The target was phage tail protein E from Cloacibacillus, or possibly one domain of it.

Target sequence: MNGEKIIKLAEPVTVGSKTVTELRIRPLKAKHLRGIKIGYDGIEMDALLDLASKITGELPTVIDELSPEDLKALGVAVSDFLPFGAIMGGKQPSAT

Starting antibody Fv, numbered sequentially along each chain: VH: EVQLQQSGPELEKPGASVKISCMASGYEFLGTYINWVKQSNGKSLEWIGNIHLGDGRTRYNQKFKDKATLTVDKSSSTAYMQLKSLTSEDSAVYYCAREKLLFDILLGMDYWGQGTSVTVSS VL: DIVMTQSPATLSVTPGDRVSLSCRASQSIGIDYHWYQQKSHESPRLLIKYNLPTNIPSRFSGSGSGSDFTLSINSVEPEDVGVYYCQNDNKSSSTFGSGTKLEIK

Modelled complex:
Amino acid sequence: MNGEKIIKLAEPVTVGSKTVTELRIRPLKAKHLRGIKIGYDGIEMDALLDLASKITGELPTVIDELSPEDLKALGVAVSDFLPFGAIMGGKQPSAT
Amino acid sequence: EVQLQQSGPELEKPGASVKISCMASGYEFLGTYINWVKQSNGKSLEWIGNIHLGDGRTRYNQKFKDKATLTVDKSSSTAYMQLKSLTSEDSAVYYCAREKLLFDILLGMDYWGQGTSVTVSS
Amino acid sequence: DIVMTQSPATLSVTPGDRVSLSCRASQSIGIDYHWYQQKSHESPRLLIKYNLPTNIPSRFSGSGSGSDFTLSINSVEPEDVGVYYCQNDNKSSSTFGSGTKLEIK
């Protein structure tokens, strides 16, 4: 719980013999943001999924099997950690 | 710190038009909308519509599509709402509120302006 | 259009009480909803988005999926007085509930 967010999955994911019933989202570090772009529509889905794998420690195969509702909850939880101001070294990002 | 500063109170006659401003500061344009919300009698909240600060795209509540026009001036980071053909039913407090977008998820109205009172009287 | 129905209209409580505010959507909306608090003479404040708290006191929590949603306050404090609104929010439209007034008796 120490700065973590926990998402209980509405639809648990089973990959192989492992069943995932919740995601633990730890506070972001700079290494997690390398290569992430934020544009006029926020971050893109591929970037969100990549980031989610990094900060939960779950394999991409687990993240890829999330239900739409659970993916939405994940995106909302991650959004609080996104450094919208940290990429504003210039006036605004490049065009999408 | 994100701030939304709205223009001051308006007193108008029936049939007139009014244009309310909402100047955004202390933030980035990334994935952001300005929503407009009407509050009647100090309680009832109605969503009027929104406008994207970056590209000016708009969405309207069908109830307000013939009443309100939303615009943005990117150079001053100011959103506007024009209300036309005013009646006493338009007397309310009008808020602008920022809402971030994450791919296709609207993240809630996290910063609100102070409100603009519009009074329509004969 | 989706109608968000809140109950009760007014909730009178004693500090320290555990309370629940109800919000019902006229059709299933999954978790596409938010909670706001509006104190007297203030603008609304976002409390809960998609059942997740924003940067708010831990005594507040949101729950529910589909059409029945609850805002819980596990120990009401005097500064919690105000009106609470639920909102269905998606790219097509946005609809607020009529509000629940929380007051101290």

Every structure and binding outcome here was computed, and none was measured in an experiment.

We began with a mutant combining heavy-chain L102R and L107F. In the starting design, our reference, L102 rested on the target's I43 and G75, and L107 on its V76 and S79. After these edits, the binder was predicted to bind about as before. The pose shifted: R102 kept I43, heavy-chain F103 took over at G75, and F107 met the same partners as the leucine. The contacts seemed mostly to have been redistributed, and we kept the reference.

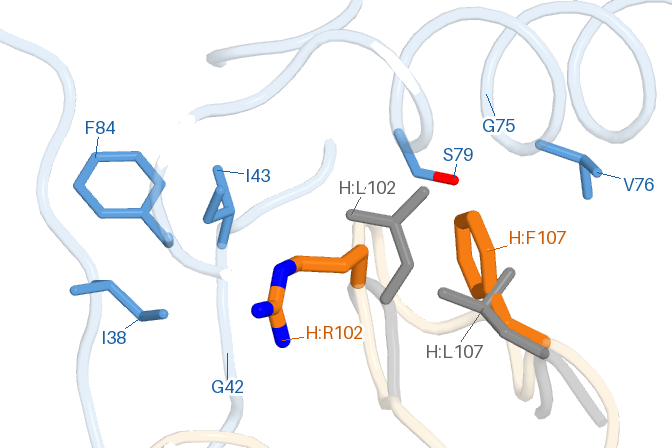
Heavy-chain L102R and L107F near target I43, G75, V76 and S79, with old side chains gray, new ones orange and target residues blue. Dashes in these pictures mark polar contacts in a single prediction; only those that persist from model to model count as bonds in the text.

Next came heavy-chain L30Y, in CDR-H1, where the leucine only grazed the target's I38, G39, Y40, F84 and M88. Introducing the tyrosine left the modelled affinity about where it was. The ring lay against target Y40, M88 and Q92, so there was room for it, though filling that room apparently added little.

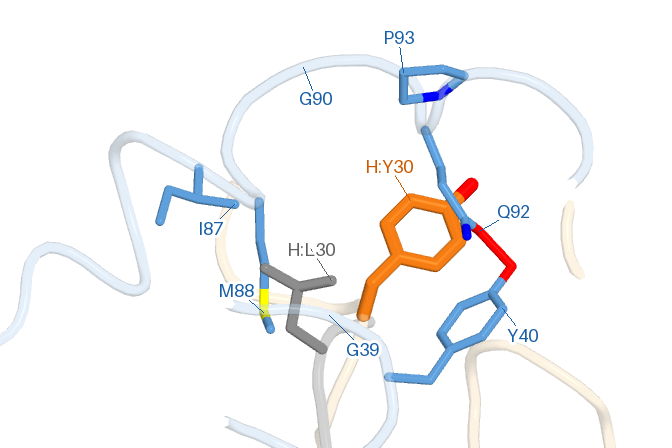
Heavy-chain L30Y with target Y40, M88 and Q92.

The same loosely placed leucine was the subject of heavy-chain L30I. Per the model, this edit probably did not alter affinity. The isoleucine settled against the target's I38, G39 and Y40. Two differently shaped side chains had now made closer contact without benefit, suggesting a tolerant position.

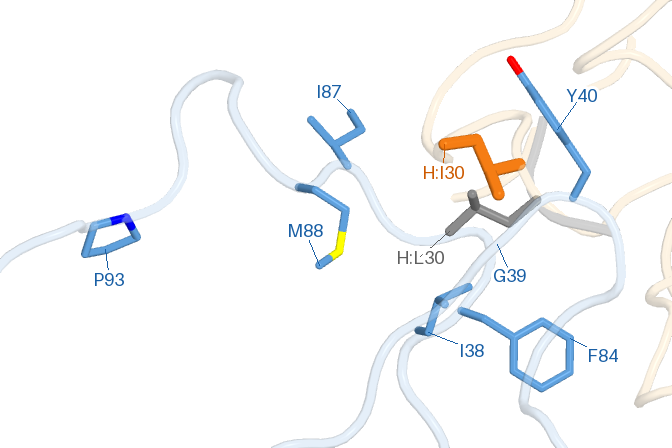
Heavy-chain L30I with target I38, G39 and Y40.

Heavy-chain F103P took us into CDR-H3. The phenylalanine sat against the target's M45 and L48, and its backbone hydrogen-bonded to that of target D41. The prediction was that this mutant, if tested, would come out level with the reference. Proline lost the hydrogen bond and L48, lying instead along target I43, E44 and M45. Perhaps that packing compensated in this pose.

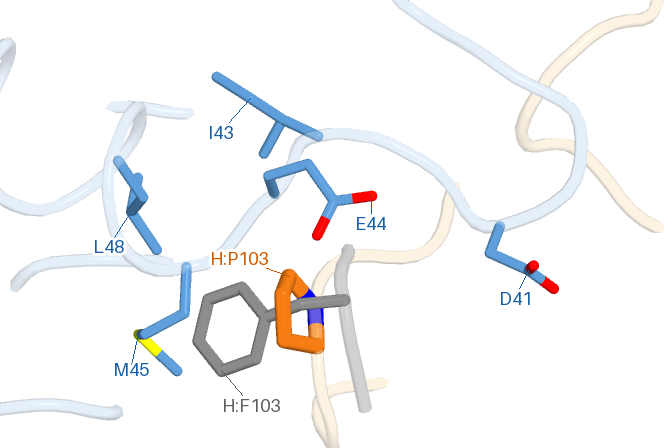
Heavy-chain F103P with target D41, I43, E44, M45 and L48.

Light-chain D32N changed a CDR-L1 aspartate that formed a salt bridge with K72, on a target helix. After this edit, the binder was expected to bind more loosely. No reliable pose emerged, so we could not inspect new contacts. Asparagine is nearly the same size but neutral, which pointed to the charge as the thing that mattered.

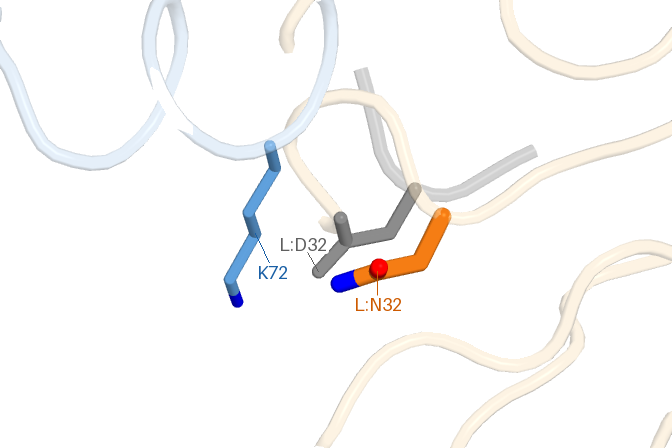
Light-chain D32N with target K72.

We then paired heavy-chain R57Q with L107Y. R57, in CDR-H2, made a salt bridge with the target's D41, while L107 touched its V76 and S79. Introducing the pair lowered the predicted affinity, and the model could not place the binder with confidence. The missing positive charge was a plausible cause, but this mutant could not separate it from the tyrosine's effect.

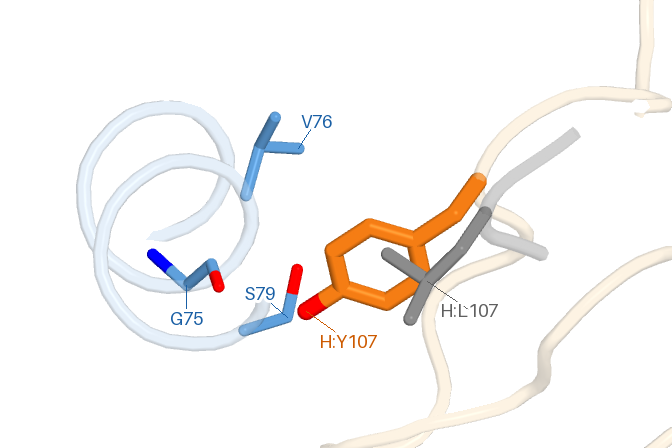
Heavy-chain L107Y with target G75, V76 and S79.

Another pair joined heavy-chain K100G to light-chain L52F. The lysine lay against the target's F84, and the leucine against its V76 and A77. Per the model, these edits together probably made little difference to affinity. G100 had no steady partner, whereas F52 reached target I7 and A73 as well as V76 and A77. In the shifted pose, light-chain K49 hydrogen-bonded to target S79, and light-chain I31 replaced Y50 against target K72. Gains and losses may have cancelled.

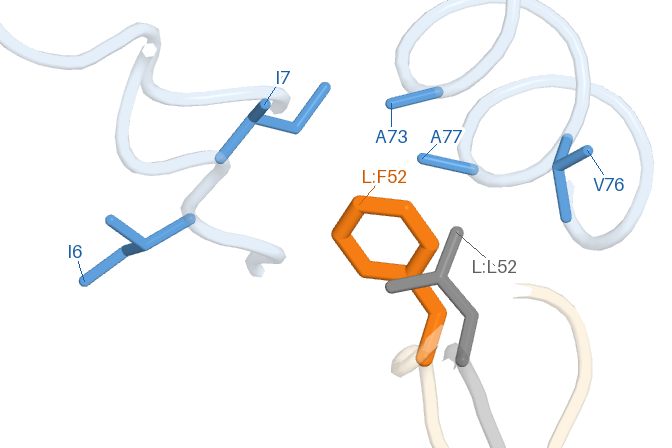
Light-chain L52F with target I7, A73, V76 and A77.

Heavy-chain G54M added a side chain to a CDR-H2 glycine that just brushed the target's Y40. If tested, it was expected to finish about even with the reference. The methionine did lean on Y40, but extra hydrophobic contact there seemed to be worth little.

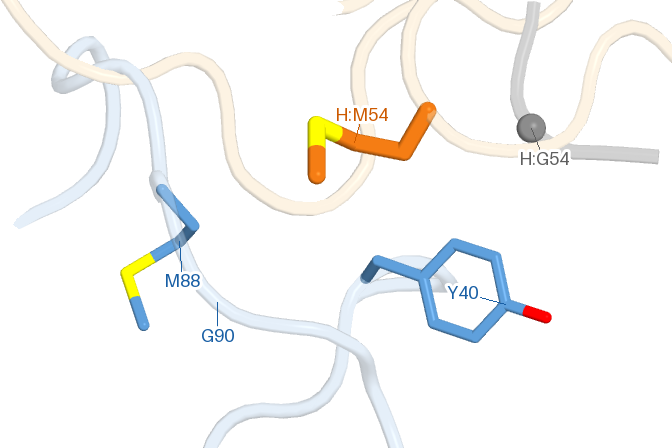
Heavy-chain G54M with target Y40, M88 and G90.

Heavy-chain E28T shortened a CDR-H1 residue that lay across the target's F84 and M88. After the edit, predicted binding was much as before. Threonine only skimmed target F84 and G85, so the glutamate's packing had probably contributed little.

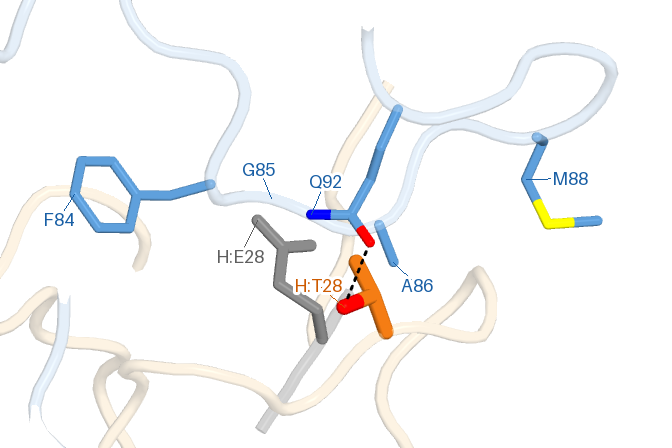
Heavy-chain E28T with target F84, G85 and M88.

Back in CDR-H3, heavy-chain I105R replaced an isoleucine that rested against the target's K72. Introducing arginine lowered the computed affinity sharply and left no dependable pose. We could only infer the reason: a long, positive side chain beside that lysine could both crowd and repel it.

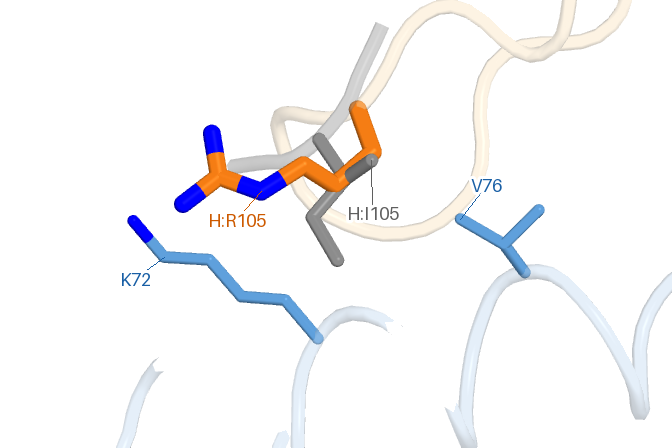
Heavy-chain I105R with target K72 and V76.

Heavy-chain K100I returned to the CDR-H3 lysine lying on the target's F84. Per the model, this edit probably boosted affinity. Isoleucine kept the F84 contact, and the pose moved so that heavy-chain F29 gained target I38, G42 and F84, while heavy-chain L102 left G75. A branched hydrocarbon likely suited the aromatic ring better than a flexible, charged lysine, and unlike glycine it still offered a surface to pack against. We carried K100I forward as the new reference.

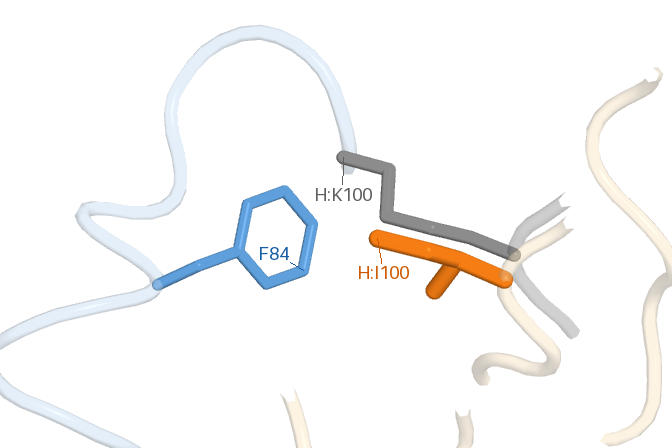
Heavy-chain K100I with target F84.

On that background came heavy-chain I105F, at an isoleucine now touching the target's K72, G75 and V76. If tested, this mutant was predicted to fall behind the reference. Phenylalanine held only K72. Heavy-chain F103 gained target M45, but heavy-chain F29 lost G42 and M88, and L30 lost I38. Taken with the arginine result, this suggested that the spot against the helix needed a compact side chain.

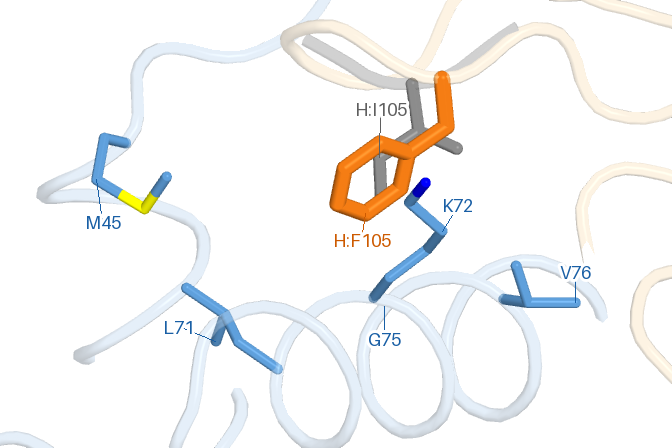
Heavy-chain I105F with target K72, G75 and V76.

Heavy-chain L102K changed a leucine that now nestled among the target's I43, S79 and F84. After this edit, the model expected looser binding. Lysine kept I43 and S79 and hydrogen-bonded to the backbone of target S79 and L82, but it lost F84. Despite small gains elsewhere, heavy-chain F29 also came away from target I38, G42 and M88. The new bonds apparently did not repay the lost packing. Arginine had been tolerated here, but with a second edit and before K100I moved the pose.

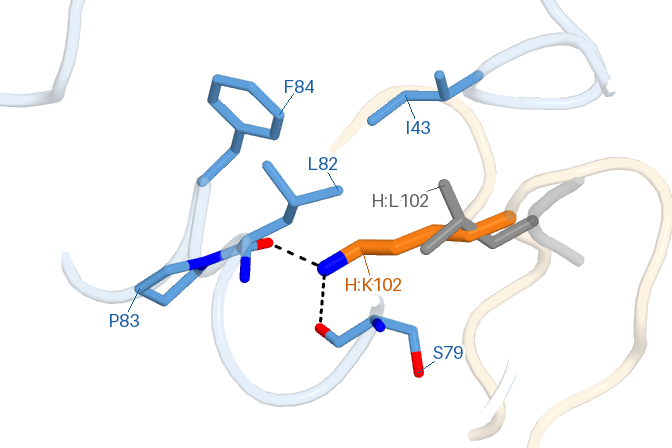
Heavy-chain L102K with target I43, S79, L82 and F84.

Heavy-chain R57Y removed the arginine that paired with the target's D41 and hydrogen-bonded to the backbone of its Y40. Introducing tyrosine reduced the predicted affinity. It found no lasting partner, and heavy-chain F29 lost target I38, G42 and F84. Both mutants lacking this arginine had now fallen behind, consistent with its charge anchoring the target's loop.

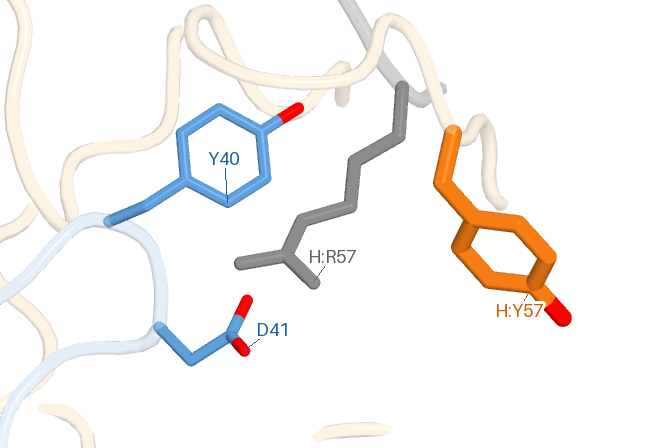
Heavy-chain R57Y with target Y40 and D41.

Light-chain L52R altered the CDR-L2 leucine then touching the target's I7, V76 and A77. Per the model, the edit probably raised affinity. Arginine stayed on V76 and A77 without I7, and heavy-chain L107 lost V76, so the contacts did not explain the gain. Attraction to the nearby target D80 was conceivable, although R52 showed no salt bridge. L52R joined K100I in the reference.

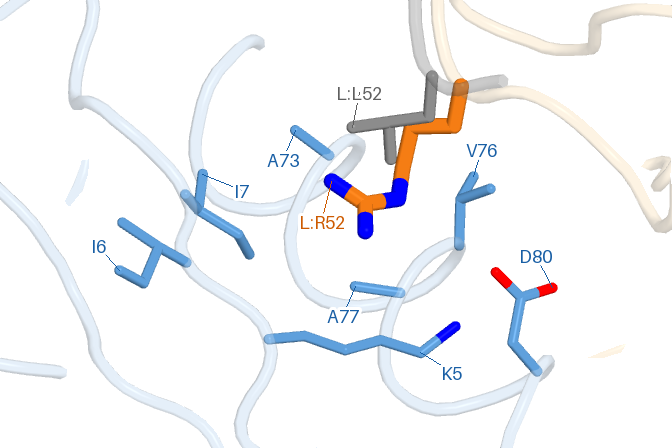
Light-chain L52R with target I7, V76, A77 and D80.

We next combined heavy-chain F29V and F103I. F29 lay on the target's I38, G42, F84 and M88. F103 was by now surrounded by target I43, M45, L48, G75, V78 and L82, and made a backbone hydrogen bond with I43. If tested, this mutant was expected to land far behind the reference. The model found no convincing pose. Shrinking both aromatic residues probably left hydrophobic surfaces poorly filled, though we could not apportion the blame.

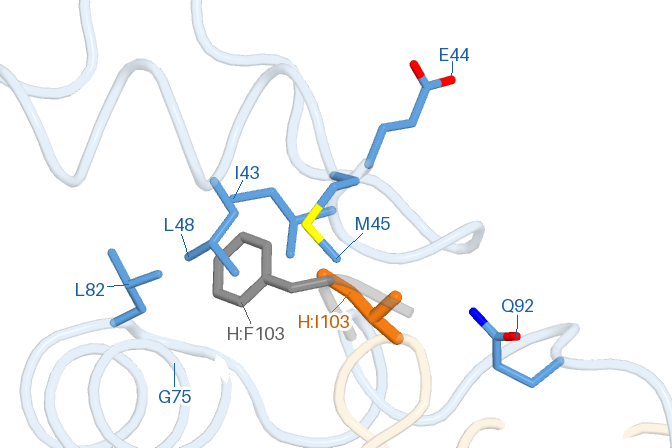
Heavy-chain F103I with target I43, M45, L48, G75 and L82.

Heavy-chain F103W enlarged that same enclosed phenylalanine, with no accompanying edit. After this change, the binder was predicted to bind far more loosely. Tryptophan touched only target M45 and L71, its backbone bond moved from I43 to D41, and heavy-chain F29 lost target I38 and G42. The larger ring probably could not sit in the same pocket. Proline's earlier tolerance had come in the starting pose, where this position was less enclosed.

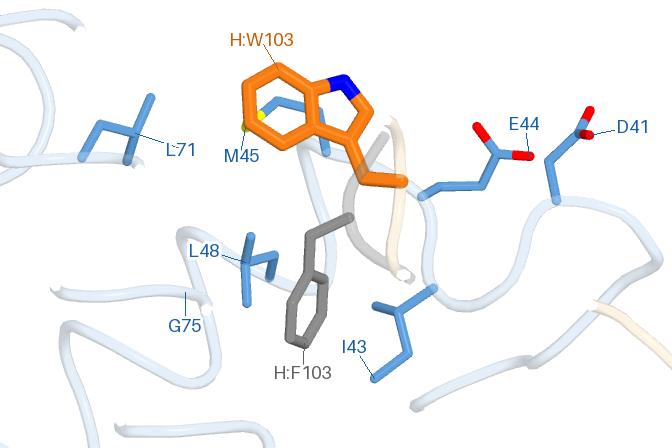
Heavy-chain F103W with target D41, I43, M45 and L71.

Heavy-chain F29Y and L30P changed neighbors in CDR-H1. F29 rested on the target's I38, G42, F84 and M88, and L30 on its I38, G39 and Y40. Introducing both raised the modelled affinity. Y29 kept I38, G42 and F84, traded M88 for I43, and hydrogen-bonded to the I43 backbone, while P30 retained I38 and Y40. Heavy-chain D104 gained target M45 but came close to the like-charged E44, and light-chain K49 lost its salt bridge to target D80. The tyrosine's hydroxyl may have secured the loop, and proline may have stiffened it, but neither edit was tried alone. We kept both.

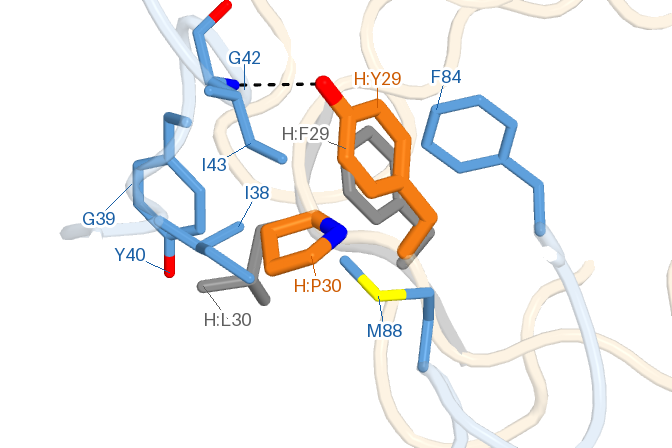
Heavy-chain F29Y and L30P with target I38, Y40, G42, I43 and F84.

That mutant was the best overall, carrying heavy-chain F29Y, L30P and K100I with light-chain L52R. It had a confidently modelled interface and was predicted to bind far better than the starting design.

Final sequence: VH: EVQLQQSGPELEKPGASVKISCMASGYEYPGTYINWVKQSNGKSLEWIGNIHLGDGRTRYNQKFKDKATLTVDKSSSTAYMQLKSLTSEDSAVYYCAREILLFDILLGMDYWGQGTSVTVSS VL: DIVMTQSPATLSVTPGDRVSLSCRASQSIGIDYHWYQQKSHESPRLLIKYNRPTNIPSRFSGSGSGSDFTLSINSVEPEDVGVYYCQNDNKSSSTFGSGTKLEIK

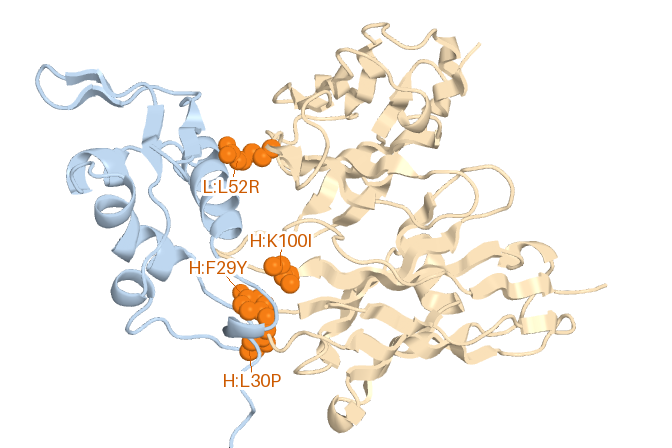
The final complex, with the target pale blue, the binder pale orange and side chains that differ from the start as orange spheres.

So what did this target want? The predictions favored hydrophobic packing around its I38, I43 and F84, supplied by heavy-chain isoleucine at 100, leucine at 102 and an aromatic residue at 29, best as tyrosine alongside proline at 30. In the improved pose, they favored phenylalanine at heavy-chain 103, among target I43, M45, L48, G75 and V78, and a compact isoleucine at heavy-chain 105, against target K72.

They also favored keeping two charge pairs, heavy-chain R57 with target D41 and light-chain D32 with target K72, and placing arginine at light-chain 52, over target V76 and A77. The edits tried alone at heavy-chain 28, 30 and 54 changed little. What the predictions argued against was neutralizing either charge pair, adding bulk at heavy-chain 103 or 105, shrinking heavy-chain 29 and 103 together, or putting lysine at heavy-chain 102 once it packed against target F84.